The target is Polyketide cyclase / dehydrase and lipid transport, from Kytococcus.

Target sequence: MRLSESVTVHAPLHEVFERLRELDQAQQHVQGIESIEVLHGPARMEVGTRWRETRRMWGQDATEEMEVVELVEGSHYVTEAVHEGMRYTSGFRVTPVGTGRGEATRVTMDFAAEALTRRSRVAAAMMRPMARVVAKECRKDLLDVKASFEG

Starting minibinder: MVSREERIKELKKFGKILEKMVEDIKEESGDDDDDDDDDEFVEKFEKAIKKIEENEDADELLDILWDFRQQFVIFLVNVKKISKKLLNKFKN

Predicted complex (target, then binder):
Amino acid sequence: MRLSESVTVHAPLHEVFERLRELDQAQQHVQGIESIEVLHGPARMEVGTRWRETRRMWGQDATEEMEVVELVEGSHYVTEAVHEGMRYTSGFRVTPVGTGRGEATRVTMDFAAEALTRRSRVAAAMMRPMARVVAKECRKDLLDVKASFEG
Amino acid sequence: MVSREERIKELKKFGKILEKMVEDIKEESGDDDDDDDDDEFVEKFEKAIKKIEENEDADELLDILWDFRQQFVIFLVNVKKISKKLLNKFKN
């Protein structure tokens, strides 16, 4: 499954990229735990930065290890996680928009999931009819990113 | 070590979450051309839960739905790169 969603953010490109590039330690939430633990490399992402991320969503704890596998300064980065027979690839890409290059930035999130096992192929197939739901969740996050710069 | 009874309870809660997410898409878009695949999936998911409740021999189906529930969360974690912590940091 592949997905790509974009939003325009009224902020300078370098500022946007650097904010998306930084790993922050999570705080406890009322209904769950979110945490980021850097396992290797700097918290400001570079190729080889690796971290463990824990989220609580809908009564479930989800823990994954993620690694930066590609990063081009001021342009994009790609992360990879393998969990329960599924390979996830995701990242952000920034491009300039309109007149004045430092005034608006298009933020694109790219995502792909690849099933590596027979069991995960079943789960991947069950995800396909939910593609609209997944795309909406991605856009909600991108709109939140936009608001954090503009709001 | 989650019991069969507890898994069924959690799957019912999860089905309601999926139902709500699909309903929210309909309400926001004024959607008149539709891809009903998500509606159909949620309906089938909830019917499968009922079949599991009624049939003690449906443990393989229960395992499939349980695995999907866990994978769906992981799937969304990977799609949702921005945590609420990050957004709250910028608002404060």

All structures and binding outcomes described here are computed, not measured.

## Design 1: V22Y

Binder V22, in helix 1, only grazes target M130 and V133. Replacing it with tyrosine is computed to be unfavorable, so the starting sequence remains the working design. Y22 lies against target M130 and hydrogen-bonds to the backbone of P129, but binder D37 and D38 lose contacts with that proline. The large ring probably gains its contacts at its neighbors' expense.

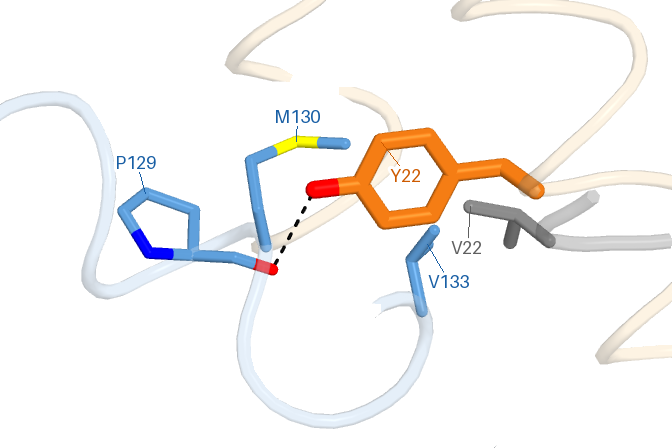
V22Y, with the old side chain in gray, the new one in orange, and target P129, M130 and V133 in blue. Dashes in these pictures mark polar contacts in a single prediction; the description keeps to bonds found in a majority of the models.

## Design 2: L18I

Binder L18, in helix 1, rests on target M130. With isoleucine here, predicted binding is essentially unchanged, and the edit is not kept. I18 touches the same methionine, suggesting that a hydrophobic side chain of equal size can do the same job.

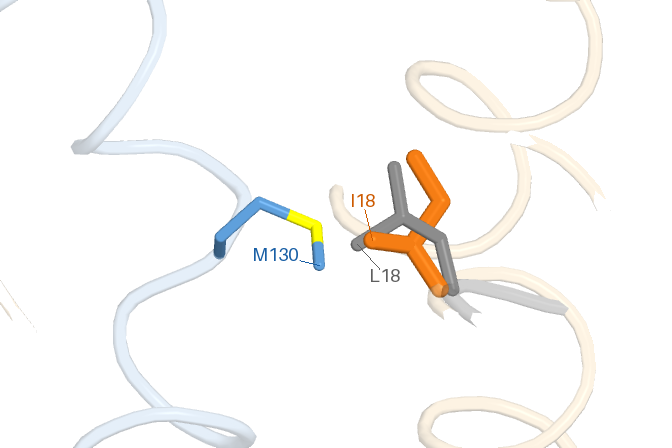
L18I beside target M130.

## Design 3: F41H

Histidine replaces binder F41, which reaches from helix 2 to target M126, P129 and M130. The design comes out far behind in the prediction and is dropped. H41 retains only the proline contact, and binder D37 and D38 again lose contacts there. A smaller, more polar ring seems poorly suited to covering this nonpolar patch.

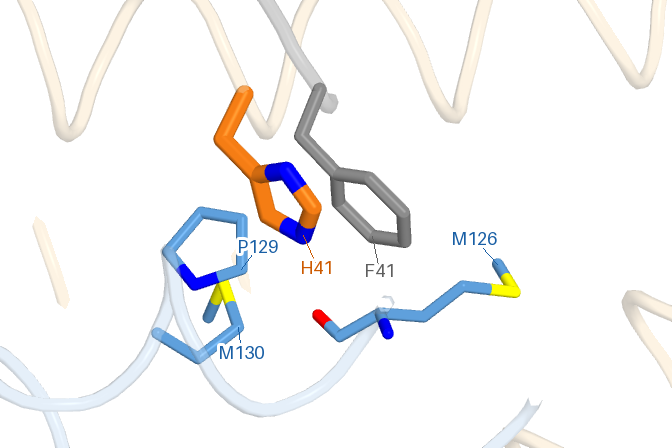
F41H with target M126, P129 and M130.

## Design 4: F41H and K80I

The same histidine edit is paired with isoleucine at binder K80, a loop residue that forms salt bridges with target E137 and D141 and a backbone hydrogen bond to R55. Predicted binding is greatly reduced, and neither edit is kept. H41 misses target M126, while I80 keeps the backbone bond but loses both salt bridges. Since F41H alone carries a large penalty, the effect of K80I cannot be judged.

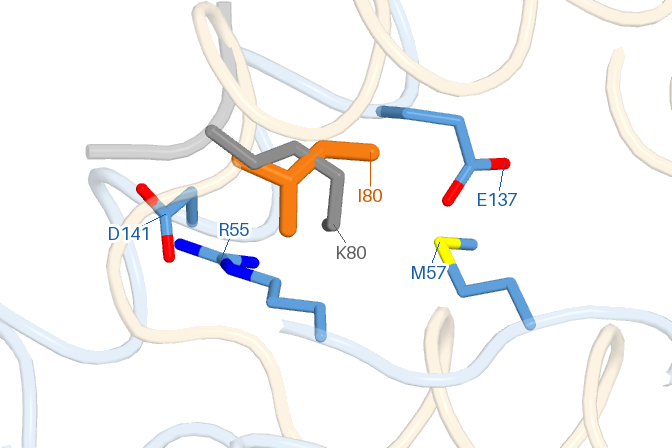
K80I with target R55, M57, E137 and D141.

## Design 5: F68M and F90Y

Two binder phenylalanines change: F68 in helix 3, which contacts target M126 and M127, and F90 in helix 4, which contacts target R19. The pair is computed to be strongly unfavorable and is discarded. The binder cannot be placed reliably on the target, so contacts cannot explain the result or show which edit is responsible.

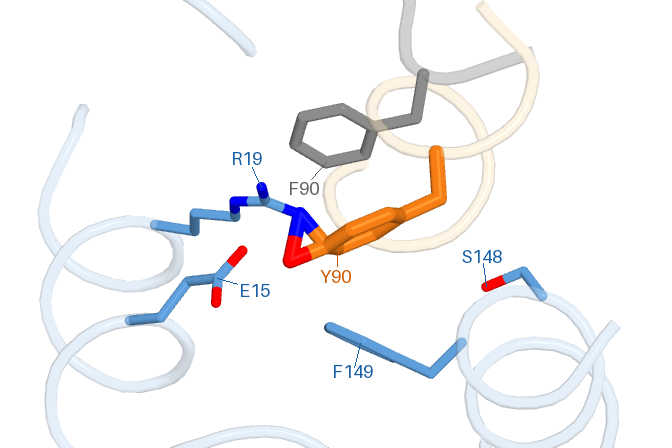
F90Y with target E15, R19, S148 and F149.

## Design 6: K85V

Binder K85, in helix 4, lies against target Q27. Valine comes out about level in the prediction, and lysine stays. V85 touches target L20 instead; binder S83 gains a hydrogen bond to target D141, while binder K81 loses contact with target F92 and M109. These gains and losses may cancel.

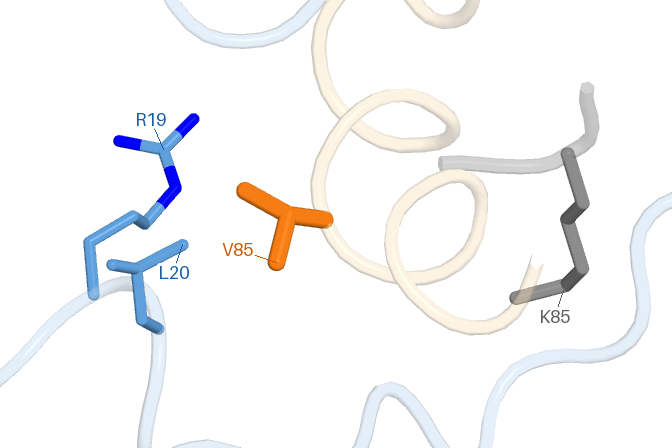
K85V near target R19 and L20, with the old binder overlaid on the new pose.

## Design 7: K89E

This edit reverses the charge of binder K89, which forms a salt bridge from helix 4 to target D24. Predicted binding is about the same, and the working design stands. E89 has no stable partner on the target, which suggests that the original bridge contributes little or that small gains elsewhere offset its loss.

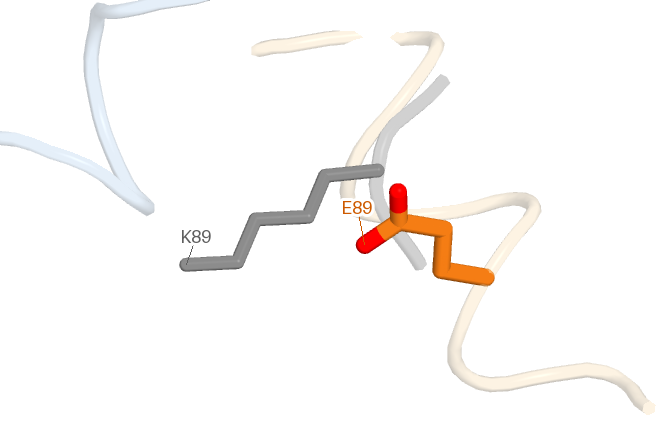
K89E, with the old binder overlaid on the new pose and no target residue near enough to draw.

## Design 8: F68Y and K80R

Binder F68, against target M126 and M127, gains a hydroxyl, while binder K80, paired with target E137 and D141, becomes arginine. The combination is computed to be roughly neutral and is not adopted. Both residues keep their partners, and Y68 adds a hydrogen bond to the backbone of target M126. Preserving the ring and the charge probably preserves their roles.

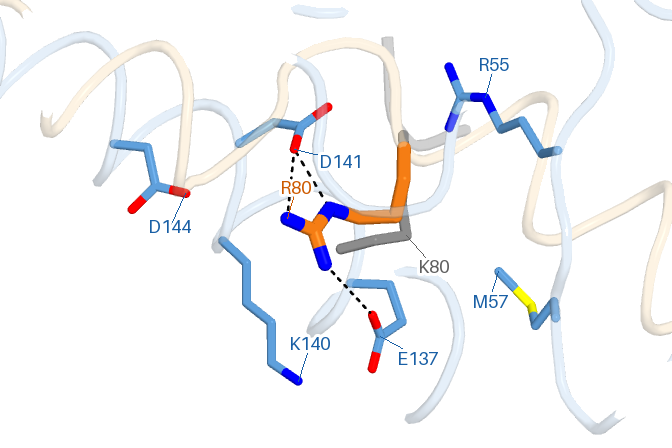
K80R among target R55, M57, E137, K140, D141 and D144.

## Design 9: F41E

Glutamate takes the place of binder F41 over target M126, P129 and M130. This design falls far behind in the prediction, so phenylalanine stays. E41 touches only the proline. As with histidine, the likely cause is lost hydrophobic coverage, here compounded by a charge beside nonpolar side chains.

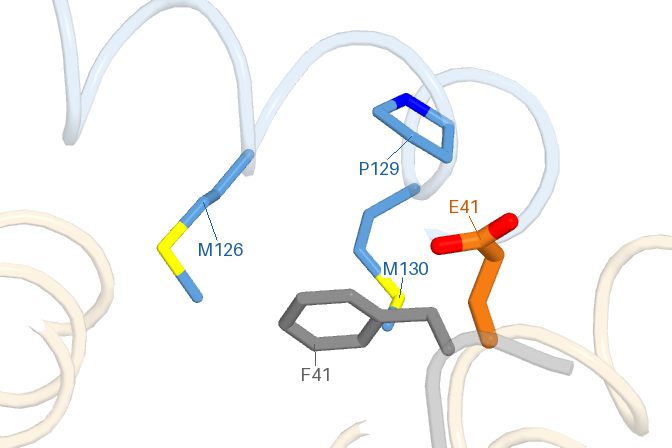
F41E with target M126, P129 and M130.

## Design 10: I17Q

Binder I17, in helix 1, leans on target W58. With glutamine, predicted binding is improved, and I17Q enters the working design. Q17 still touches the tryptophan, while contacts shift along the helix: binder L18 reaches target W58, M21 reaches target V134, and V22 reaches target M130. Binder I25 and E28 give up some contacts. The benefit may come from helix 1 settling differently, since Q17 itself gains no new partner.

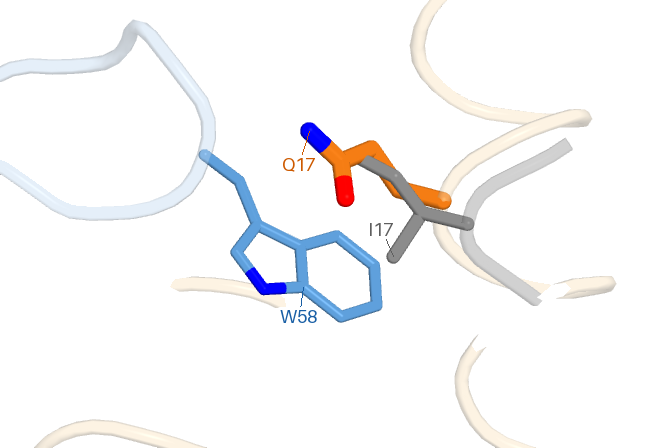
I17Q beside target W58.

## Design 11: Q71M

Binder Q71, in helix 3, hydrogen-bonds to target Y88 and the backbones of H83 and E84, and also touches M86, A123 and M127. Methionine is computed to be unfavorable and is not kept. M71 fits against target M86, S120, A123 and A124 but makes none of those hydrogen bonds. The site appears to need the amide's polar bonding, which a nonpolar chain of similar length cannot supply.

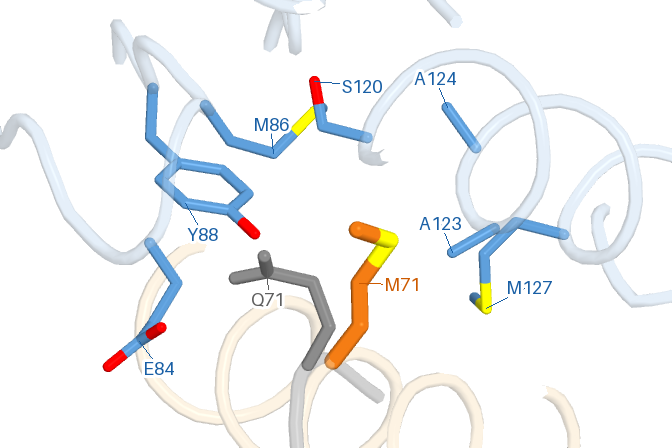
Q71M among target E84, M86, Y88, S120, A123, A124 and M127.

## Design 12: L18Y

In the working design, binder L18 contacts target W58. Tyrosine sharply reduces predicted binding, and leucine is retained. Y18 touches both target W58 and M130, but binder M21 and F72 lose target V134, and binder I64 loses target M126. The bulky ring may wedge apart surfaces that otherwise fit closely.

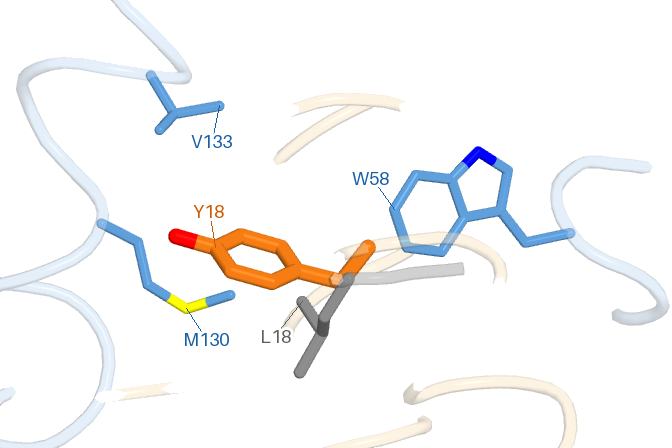
L18Y with target W58, M130 and V133.

## Design 13: L18D and K81E

Acidic residues replace binder L18, next to target W58, and binder K81, a loop residue that hydrogen-bonds to target T79 and S90 and touches M109. The design comes out far behind in the prediction and is set aside. D18 puts a charge against target W58 and M130. E81 loses the hydrogen bonds and sits by target R55, M66 and the like-charged E53. Either mismatch could be costly, and their effects cannot be separated.

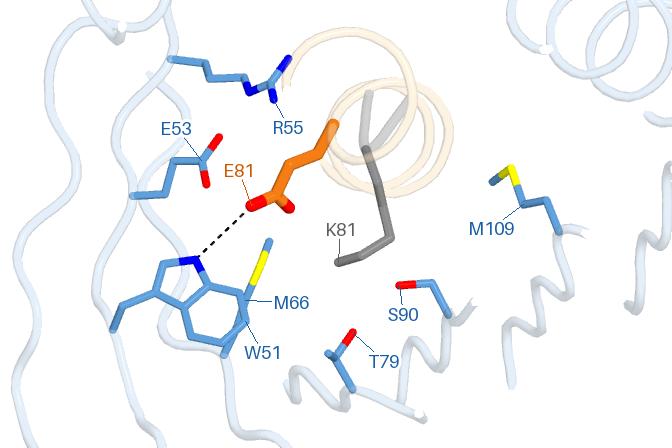
K81E with target W51, E53, R55, M66, T79, S90 and M109.

## Design 14: K80L and L86R

Leucine replaces binder K80, which pairs with target E137 and D141 and bonds through its backbone to R55. Arginine replaces binder L86 in helix 4, whose backbone hydrogen-bonds to target D24. The pair is computed to be favorable, and both edits join I17Q in the working design.

L80 rests against target E137. R86 takes over the salt bridge to that glutamate and touches target D141 and K140, despite the latter's positive charge. The backbones of binder I82 and S83 also gain hydrogen bonds to target D141. Both acids thus find new polar partners, which may explain the gain, though neither edit can be credited alone.

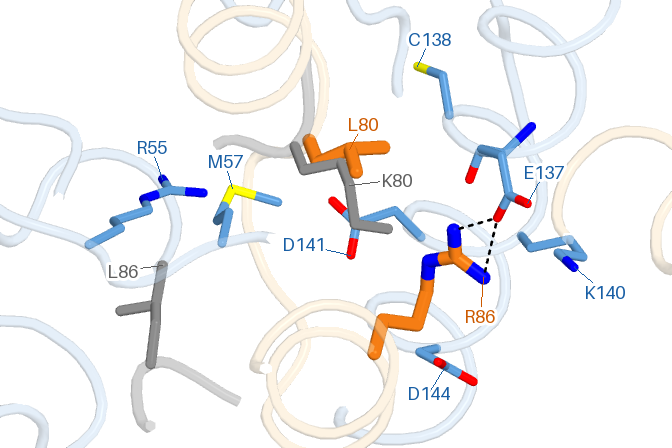
K80L and L86R with target R55, M57, E137, C138, K140, D141 and D144.

## Design 15: N78I

Binder N78, in helix 3, hydrogen-bonds to target E64 and touches Y88 and F111. Isoleucine leaves predicted binding about unchanged and is not carried forward. I78 loses the hydrogen bond but keeps both aromatic neighbors, so its greater hydrophobicity may compensate.

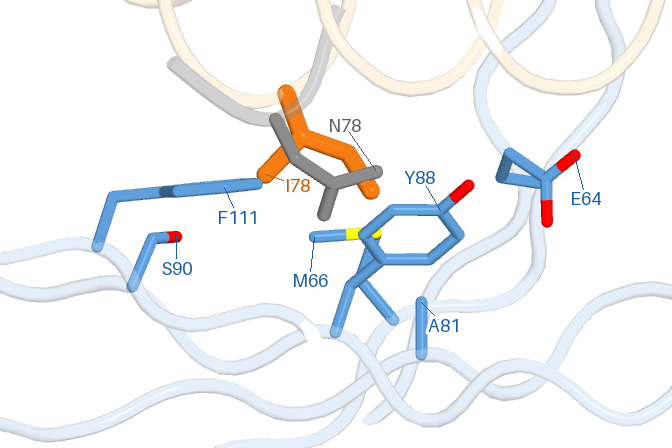
N78I among target E64, M66, A81, Y88, S90 and F111.

## The resulting binder

Design 14 is the best overall. It carries I17Q, K80L and L86R, has a confidently modelled interface, and comes out far ahead of the start in the prediction.

Final sequence: MVSREERIKELKKFGKQLEKMVEDIKEESGDDDDDDDDDEFVEKFEKAIKKIEENEDADELLDILWDFRQQFVIFLVNVLKISKKRLNKFKN

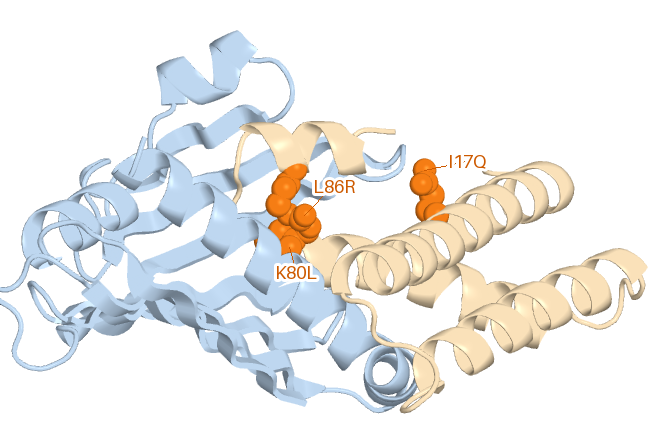
The final complex, with the target in pale blue, the binder in pale orange, and side chains that differ from the start as orange spheres.

## What the predictions favor

The modelled interface centers on binder helix 3, where F72, F75, L76 and V79 meet a hydrophobic target surface including W58, F111, M130 and V134. These positions are untested by edits. Around them, the predictions favor phenylalanine at binder position 41, a leucine-sized aliphatic residue at 18, compact valine at 22, and hydrogen-bonding glutamine at 71. They also prefer glutamine to isoleucine at 17, and L80 together with R86 facing target E137 and D141. Binder positions 78, 85 and 89 tolerate the replacements tried.

The predictions argue against polar or charged residues at binder position 41, bulky rings at 18 or 22, and removing the amide at 71. L18D with K81E and F68M with F90Y are disfavored as pairs, so the cautious choice keeps lysine at 81, an aromatic ring at 68 and phenylalanine at 90.